Client: The chemistry here looks awkward. The site is a mostly helical surface where lysine and arginine lie close to acidic residues, with glutamines, methionines and small greasy side chains between them. A binder has to pair charges and also cover the oily patches. The target is the hemerythrin domain-containing protein from Ferrovibrio sp., and the binder is a nanobody. Residues are numbered sequentially along each chain.

Target sequence: MPHVTEKLHQDHEKVEKMFKKLLQTKDDDASTRQKLCQQIATELRAHMEFEEKVFYPALRQAGDGAGEKVRHSVHEHNEAKQLLDQLISCDPKSEEFLDIAGQLQEAVEHHVREEEDSIFDLAQEKLEDGDAEQMAMRHDTMAREYKQQHAAR

Starting nanobody: QVQLVESGGGLVQAGGSLRLSCAASGYDVLAFTMGWFRQAPGKEREGVAAMFIIGGRTLYADSVKGRFTISRDKGKNTVYLQMDSLKPEDTATYYCAAAVWTVSGDLELHWGQGTQVTVSS

The predicted pose of the binder on its target:
């Protein structure tokens, strides 16, 4: 029975693999860079939207310092969103491209470590199994809806 | 479509007890909060008790603290209001309310049709 934290961990692993591929590209791989940037953007934005709309609000009410942990995670999301916007706007042939991609990867990796070391433990303690399973289903539904809306563009 | 189904209202003498229930039904329902409001004739609707479904934290109006208890079926979108030491002032229509996540992750407020509680002296 999938727990919502397993779904979020799968998102994290997917994005980490995409970053590894992106950072191995050369400046003559512009088409590959553009495709990977769009894939990373879609996965990160869907992931953060679920967390900010559903996962974090639910956990914020759990007590035991949850509010401070959630506020810190939202701050890290905002930093990642700014770097993601910079990467998407960057010419994939430019010298700056991999530098921005590396900065984004580092910001995302730091956030993932913090979240998996603290917020996931809180979620496993505070969510009843049935609630965590329902949240996992909502994660998947929201990701499909997000991808549908943004594929049409 | 999310529907809230209430039950448990009725007529009771002062000092008595009633238990209200409310179930949120529909496909793929995930509730953020569920709770109870009440409205007496000639008065505005007021909050009585609420529960965050995830984490279980509860809130009560000052006028009902110590007399009313909100609780939940584990892993379900069903809440109960146990009303003890009832007073004539508790006479009202009691409405279940729920904030439920849509498929896009927005919160929507839903209301039940209400159930009458009448406390006679």
């Amino acid at each position: 029975m999938p727990h919502v934290t397993e779904k979020l961990h799968q998102d994290h692993e997917k994005v980490e693999k995409m970053f590894k591929k992106l950072l191995q590209t050369k400046d003559d791989d512009a088409s590959t860079r553009q495709k990977l940037c769009q894939q990373i953007a879609t996965e990160l934005r869907a992931h953060m939207e679920f967390e900010e709309k559903v996962f974090y609000p639910a956990l914020r009410q759990a007590g035991d310092g949850a509010g401070e942990k959630v506020r810190h995670s939202v701050h890290e999301h905002n930093e990642a969103k700014q770097l993601l916007d910079q990467l998407i706007s960057c010419d994939p042939k430019s010298e700056e491209f991999l530098d921005i991609a590396g900065q984004l990867q580092e910001a995302v990796e730091h956030h993932v470590r913090e979240e998996e070391d603290s917020i996931f433990d809180l979620a496993q303690e505070k969510l009843e199994d049935g609630d965590a399973e329902q949240m996992a289903m909502r994660h998947d539904t929201m990701a499909r809806e997000y991808k549908q809306q943004h594929a049409a563009r | 479509q999310v529907q809230l189904v209430e039950s448990g209202g009725g007529l009771v003498q002062a000092g008595g007890s009633l238990r209200l229930s409310c179930a949120a039904s529909g496909y793929d329902v995930l509730a953020f909060t569920m709770g109870w409001f009440r409205q007496a004739p000639g008065k505005e609707r007021e909050g009585v008790a609420a529960m965050f479904i995830i984490g279980g934290r509860t809130l009560y109006a000052d006028s009902v603290k110590g007399r009313f208890t909100i609780s939940r079926d584990k892993g379900k979108n069903t809440v109960y209001l146990q009303m003890d030491s009832l007073k004539p002032e508790d006479t009202a229509t009691y409405y279940c309310a729920a904030a439920v996540w849509t498929v896009s992750g927005d919160l929507e407020l839903h209301w039940g049709q209400g159930t009458q509680v009448t406390v006679s002296s």

How does the starting nanobody approach this surface?

Consultant: All three CDRs take part. In CDR1, the binder's D28 pairs with the target's R138, L30 covers M135 and R138, and F32 sits on Q61. In CDR2, F52 and R57 also meet Q61, while I54 reaches A58, L127, D131 and M135. In CDR3, W101, S104 and D106 engage K53, and W101 and T102 reach R138. From the framework, R72 pairs with D131 and K74 lies against E128. Keep in mind that these structures and rankings are all computed, with no laboratory evidence behind them.

Client: Start with W101->F in CDR3. W101's side chain hydrogen-bonds to the backbone of the target's K53 and covers V54, while its own backbone hydrogen-bonds to R138. Should this mutation be avoided?

Consultant: Not necessarily; it's predicted to be neutral, so the working design stays as it was. F101 keeps the V54 contact and the backbone bond to R138 but loses the bond to K53. Phenylalanine is still large and aromatic, which probably preserves the greasy contact.

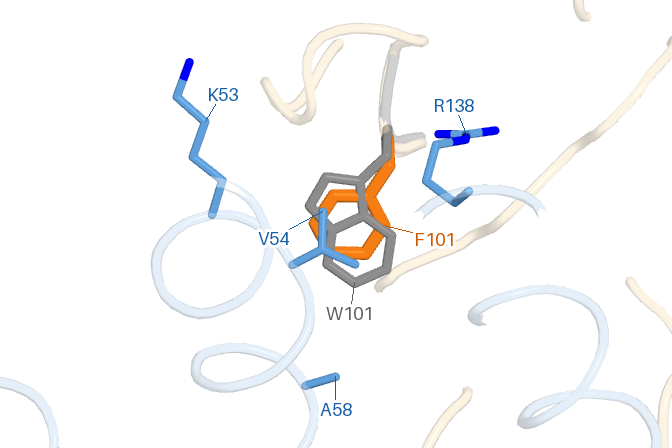
Close-up of W101->F, with the old side chain in gray, the new one in orange, and the target's K53, V54, A58 and R138 in blue. Only one of the repeated predictions is pictured each time, with dashes for its possible hydrogen bonds; the text goes by what most predictions agree on, which may be fewer bonds.

Client: Next is F32->V in CDR1. F32 rests against the target's Q61. Can you please tell me, is this variant better, worse, or the same as the working design for binding the target?

Consultant: Much worse, by prediction, so F32 stays. The model finds no placement of the V32 variant that it trusts, which leaves no new contacts to read. Valine is smaller and not aromatic, so it likely covers too little of the surface around Q61.

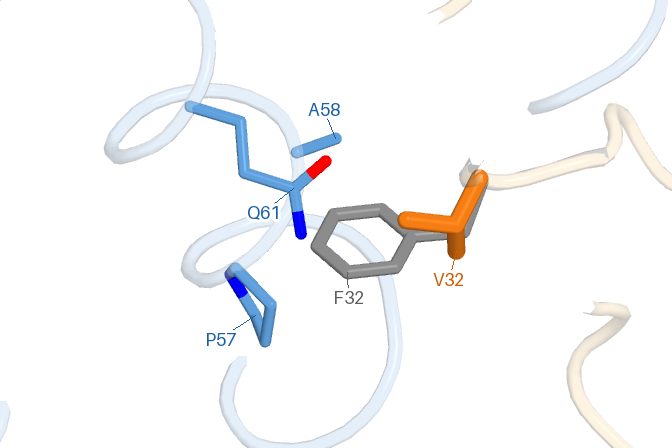
Close-up of F32->V with the target's P57, A58 and Q61.

Client: Now G105->W in CDR3. G105 only grazes the target's K53, V54 and M142. Is the mutation an upgrade?

Consultant: No, it's a steep predicted downgrade, and G105 is kept. The variant has no reliable predicted pose. Glycine has no side chain and tryptophan has the largest, so crowding against the target is a reasonable inference.

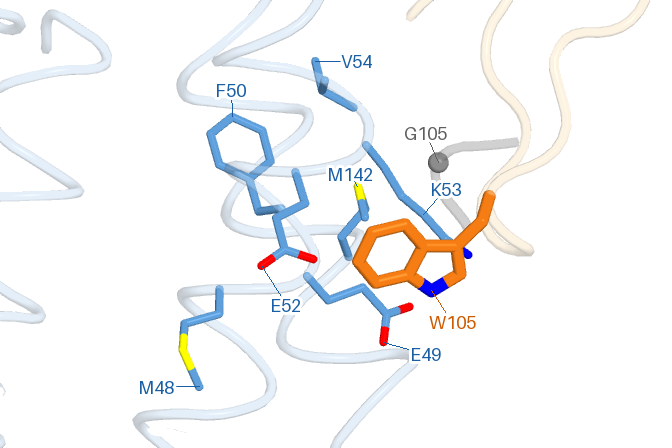
Close-up of G105->W, the variant laid onto the earlier design's pose, with the target's M48, E49, F50, E52, K53, V54 and M142.

Client: Back in CDR1, L30->I. L30 covers the target's M135 and R138. I was wondering whether you might tell me if this change makes the nanobody a weaker binder.

Consultant: Yes, a far weaker one, as predicted, so L30 remains. The model can't place the I30 variant with confidence. Isoleucine is just as greasy and about the same size, so hydrophobicity alone doesn't explain the result. The different branching of the side chain may matter.

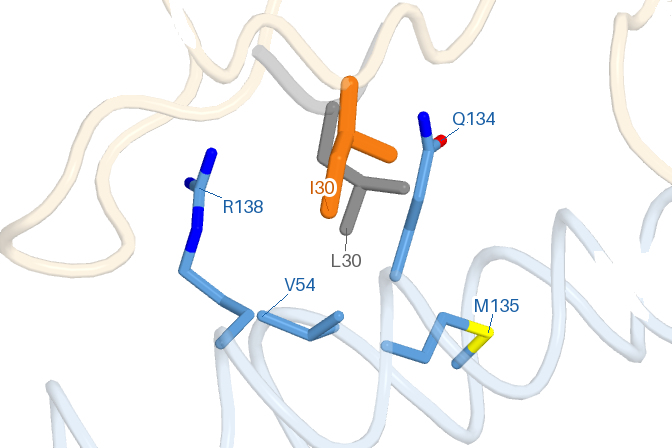
Close-up of L30->I with the target's V54, Q134, M135 and R138.

Client: In CDR3, take V103->P. V103 lies against the target's T141. Should that mutation be avoided?

Consultant: No, it's predicted to improve binding, and P103 joins the working design. Yet the new contacts are light: P103 just brushes R138, T141, M142 and E145. They don't account for the gain. Proline's stiffer backbone might help hold the loop in shape, but that is only a guess.

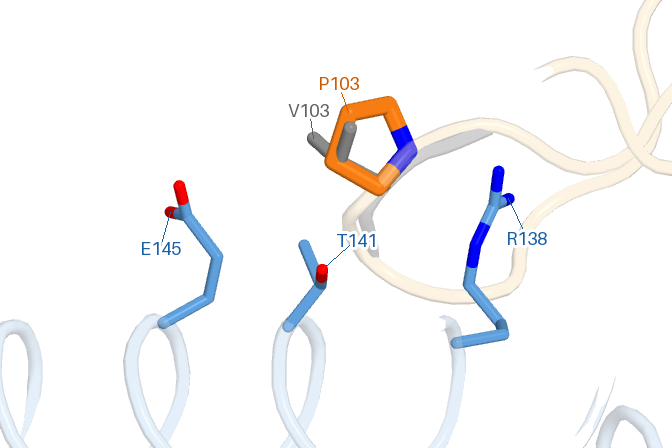
Close-up of V103->P with the target's R138, T141 and E145.

Client: With P103 in place, try W101->F again. W101 still bonds to the backbone of the target's K53, covers V54, and uses its own backbone to reach R138. Is this variant better, worse, or the same as the working design?

Consultant: The same, by prediction, and W101 is retained. F101 again keeps V54 and the backbone bond to R138 while giving up the one to K53. The backbone bond from the binder's V29 to the target's Q134 disappears as well. An aromatic ring at 101 still seems to be enough for the greasy contact.

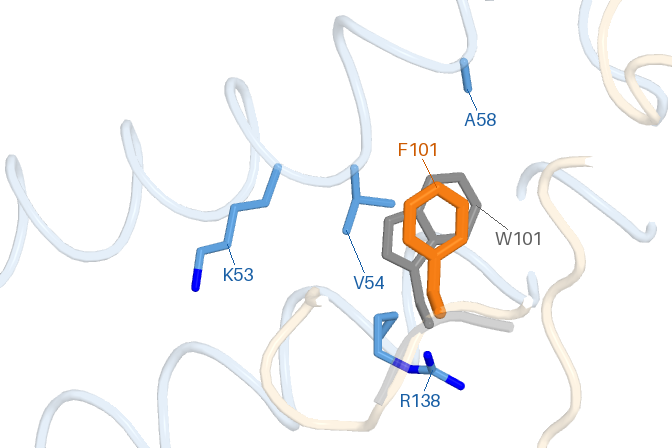
Close-up of W101->F in the updated working design, with the target's K53, V54, A58 and R138.

Client: Then D106->G, also in CDR3. D106 forms a salt bridge with the target's K53. Is removing that charge an upgrade?

Consultant: No, more of a sidegrade in the predictions, and D106 stays. G106 makes no lasting contact with the target, so the salt bridge is simply gone. Its loss without a clear penalty suggests that this charge pair adds little to the predicted binding.

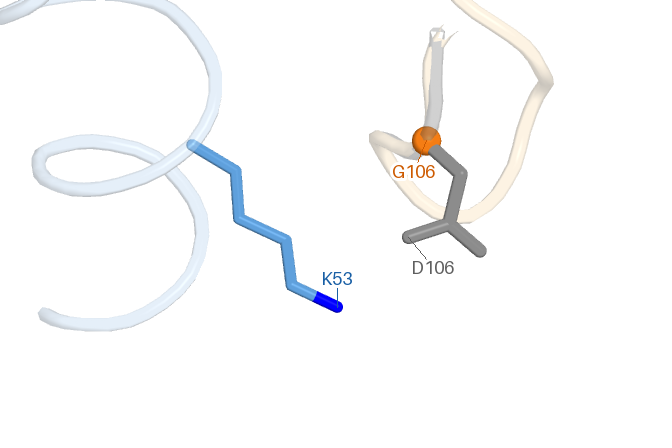
Close-up of D106->G with the target's K53.

Client: What about its neighbor T102->W? T102 meets the target's R138 through a backbone hydrogen bond. Does the change make this a weaker binder?

Consultant: Yes, much weaker in the predictions, so T102 is kept. No trustworthy pose emerges for W102. The original contact comes from the backbone, so a far larger side chain offers no obvious benefit there and may push the loop out of place.

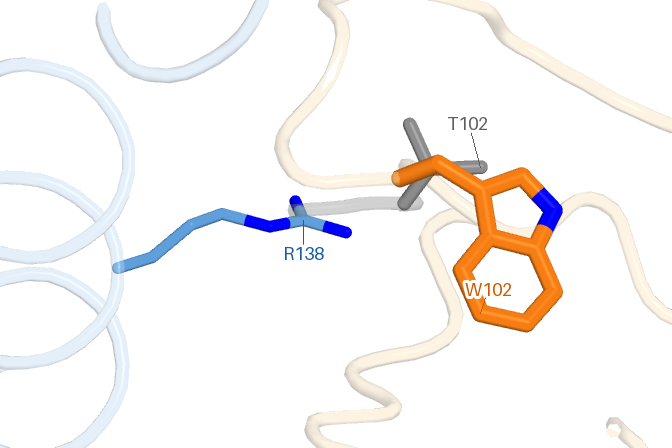
Close-up of T102->W with the target's R138.

Client: Return to position 105 with a much smaller change, G105->A. The glycine still only skims the target's K53, V54 and M142. Should this mutation be avoided?

Consultant: Yes, predicted binding drops sharply, and G105 stays. The A105 variant has no dependable pose. Alanine adds only a methyl group, so this position appears to have very little room for any side chain.

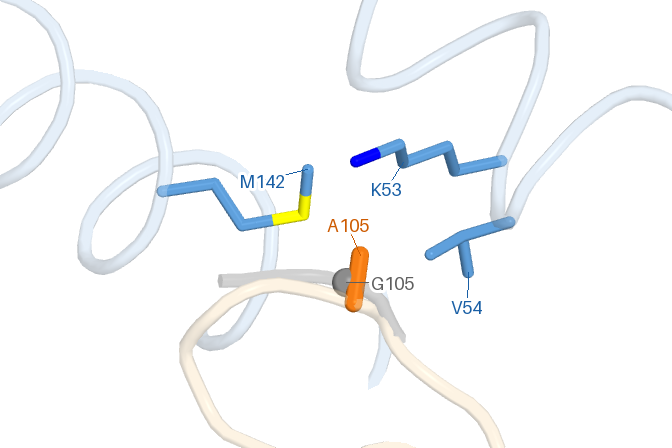
Close-up of G105->A with the target's K53, V54 and M142.

Client: And L30->N in CDR1? In the working design, L30 covers the target's Q134, M135 and R138. Can you tell me if the variant is better, worse, or the same?

Consultant: Far worse, by prediction, so L30 holds its place. The model settles on no confident position for N30. Asparagine is polar and would be a poor partner for M135's greasy side chain, a likely part of the problem.

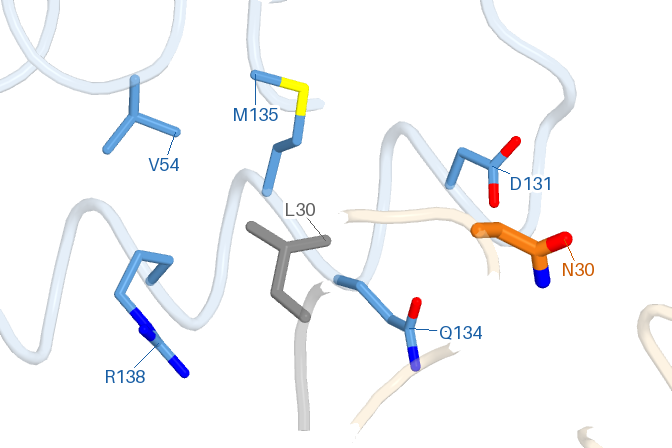
Close-up of L30->N, the variant laid onto the earlier design's pose, with the target's V54, D131, Q134, M135 and R138.

Client: Move to CDR2 and F52->T. F52 sits against the target's Q61. Is that an upgrade?

Consultant: No, it's a predicted sidegrade, and F52 remains. T52 still touches Q61, and the binder's R57 now lies against that glutamine too. Q61 is polar, so it plausibly accepts a small polar neighbor as readily as an aromatic one here.

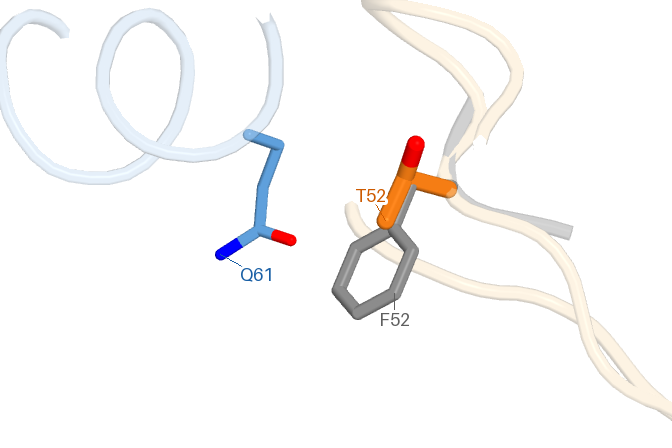
Close-up of F52->T with the target's Q61.

Client: At 105 once more, G105->Y. The starting point is the same glycine, in light contact with the target's K53, V54 and M142. Does tyrosine make the nanobody a weaker binder?

Consultant: Yes, by a wide margin in the predictions, and the glycine stays. Again, no pose is convincing. Tyrosine could offer both a ring and a hydroxyl, but its bulk probably rules it out.

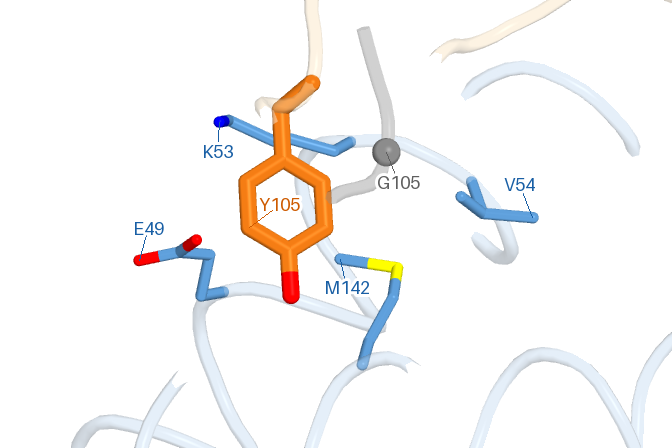
Close-up of G105->Y, the variant laid onto the earlier design's pose, with the target's E49, K53, V54 and M142.

Client: In CDR2, consider R57->H. R57 hydrogen-bonds to the target's Q61. Should the mutation be avoided?

Consultant: Yes, predicted binding drops, though less severely than in the variants that lose their pose. R57 is kept. H57 lies against Q61 and hydrogen-bonds to its backbone, so the listed contacts don't explain the decline. Histidine is shorter than arginine and usually uncharged, which may count against it.

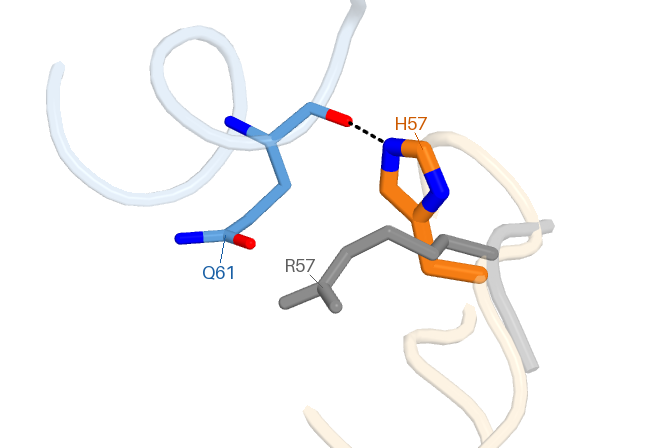
Close-up of R57->H with the target's Q61.

Client: A99->D, near the start of CDR3, is a different case, because A99 has no steady contact with the target. Is this variant better, worse, or the same as the working design?

Consultant: Better, by prediction, and D99 is carried forward with P103. D99 has no steady contact with the target either, so the interface doesn't explain the gain. An effect within the nanobody itself is possible but unproven.

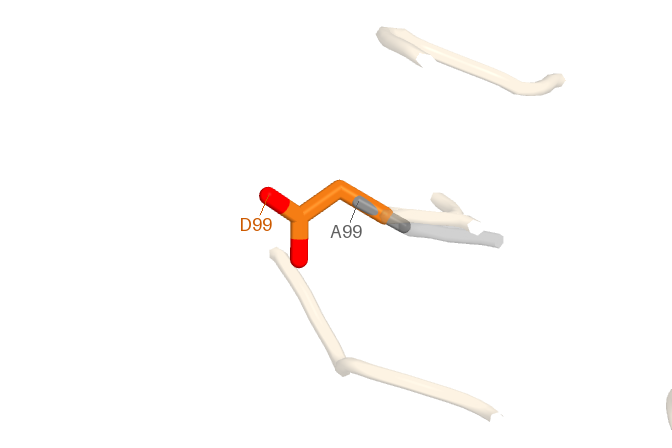
Close-up of A99->D, with no target residue close enough to be drawn.

Client: Now G105->T, with G105 still just grazing the target's K53, V54 and M142. Is threonine an upgrade?

Consultant: No, a severe predicted downgrade, so G105 stays. The variant lacks a credible pose. Threonine is modest in size and polar, yet it fares no better than the greasy or aromatic choices, which again points to lack of space.

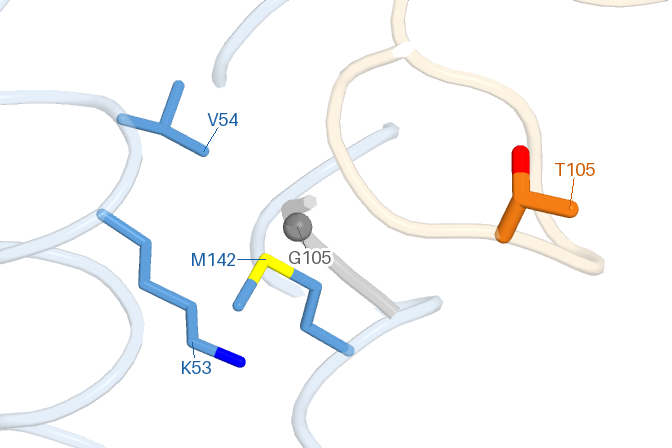
Close-up of G105->T, the variant laid onto the earlier design's pose, with the target's K53, V54 and M142.

Client: Finally for CDR1, D28->H. D28 forms a salt bridge with the target's R138 and also bonds to it through its backbone. Does the change weaken the binder?

Consultant: Not weaker, just equivalent in the predictions, and D28 remains. H28 loses the salt bridge but keeps the backbone bond and gains contact with M137. Elsewhere, the binder's W101 touches A58, while V29 loses its backbone bond to Q134. The new contacts may offset the lost ones.

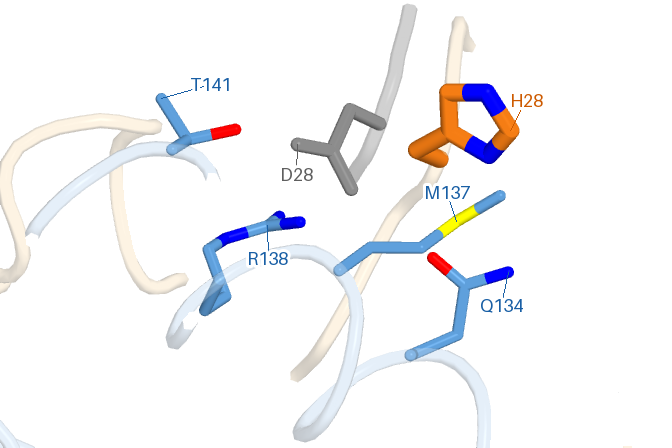
Close-up of D28->H with the target's Q134, M137, R138 and T141.

Client: Where does that leave the working design?

Consultant: It carries two mutations, V103->P and A99->D, and is predicted to be far better than the starting nanobody. It is the best of the series.

Final sequence: QVQLVESGGGLVQAGGSLRLSCAASGYDVLAFTMGWFRQAPGKEREGVAAMFIIGGRTLYADSVKGRFTISRDKGKNTVYLQMDSLKPEDTATYYCAADVWTPSGDLELHWGQGTQVTVSS

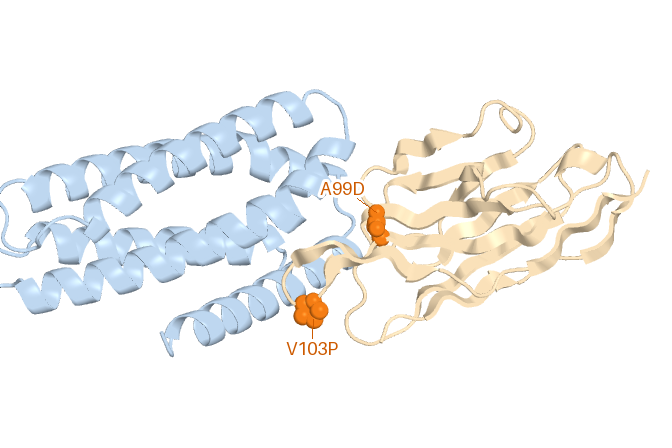
The whole final complex, with the target in pale blue, the binder in pale orange, and the side chains that differ from the start shown as orange spheres.

Client: So what does this target want from a binder?

Consultant: The predictions favor keeping CDR1's greasy anchors. Position 30 needs leucine to cover Q134, M135 and R138, since neither isoleucine nor asparagine is tolerated. Position 32 favors phenylalanine beside P57 and Q61, although valine is the only alternative tried.

In CDR2, arginine is preferred over histidine at 57, while 52 accepts phenylalanine or threonine against Q61. I54 spans A58, L127, D131 and M135, but no substitution tests its importance.

In CDR3, keep 105 as glycine, because alanine, threonine, tyrosine and tryptophan all fail. Avoid tryptophan at 102, where the useful contact with R138 comes from the backbone. An aromatic residue suits 101, next to V54, and either tryptophan or phenylalanine will do.

Charge is less decisive than it looks. The salt bridges from D28 to R138 and from D106 to K53 can each be lost without a clear predicted penalty, though losing both together is untested. The framework pairing of R72 with D131 and the contact between K74 and E128 are untested too.

Lastly, proline at 103 and aspartate at 99 are each favored when added in turn, but the contacts explain neither gain. Treat them as good choices for this nanobody, not as general rules for the target.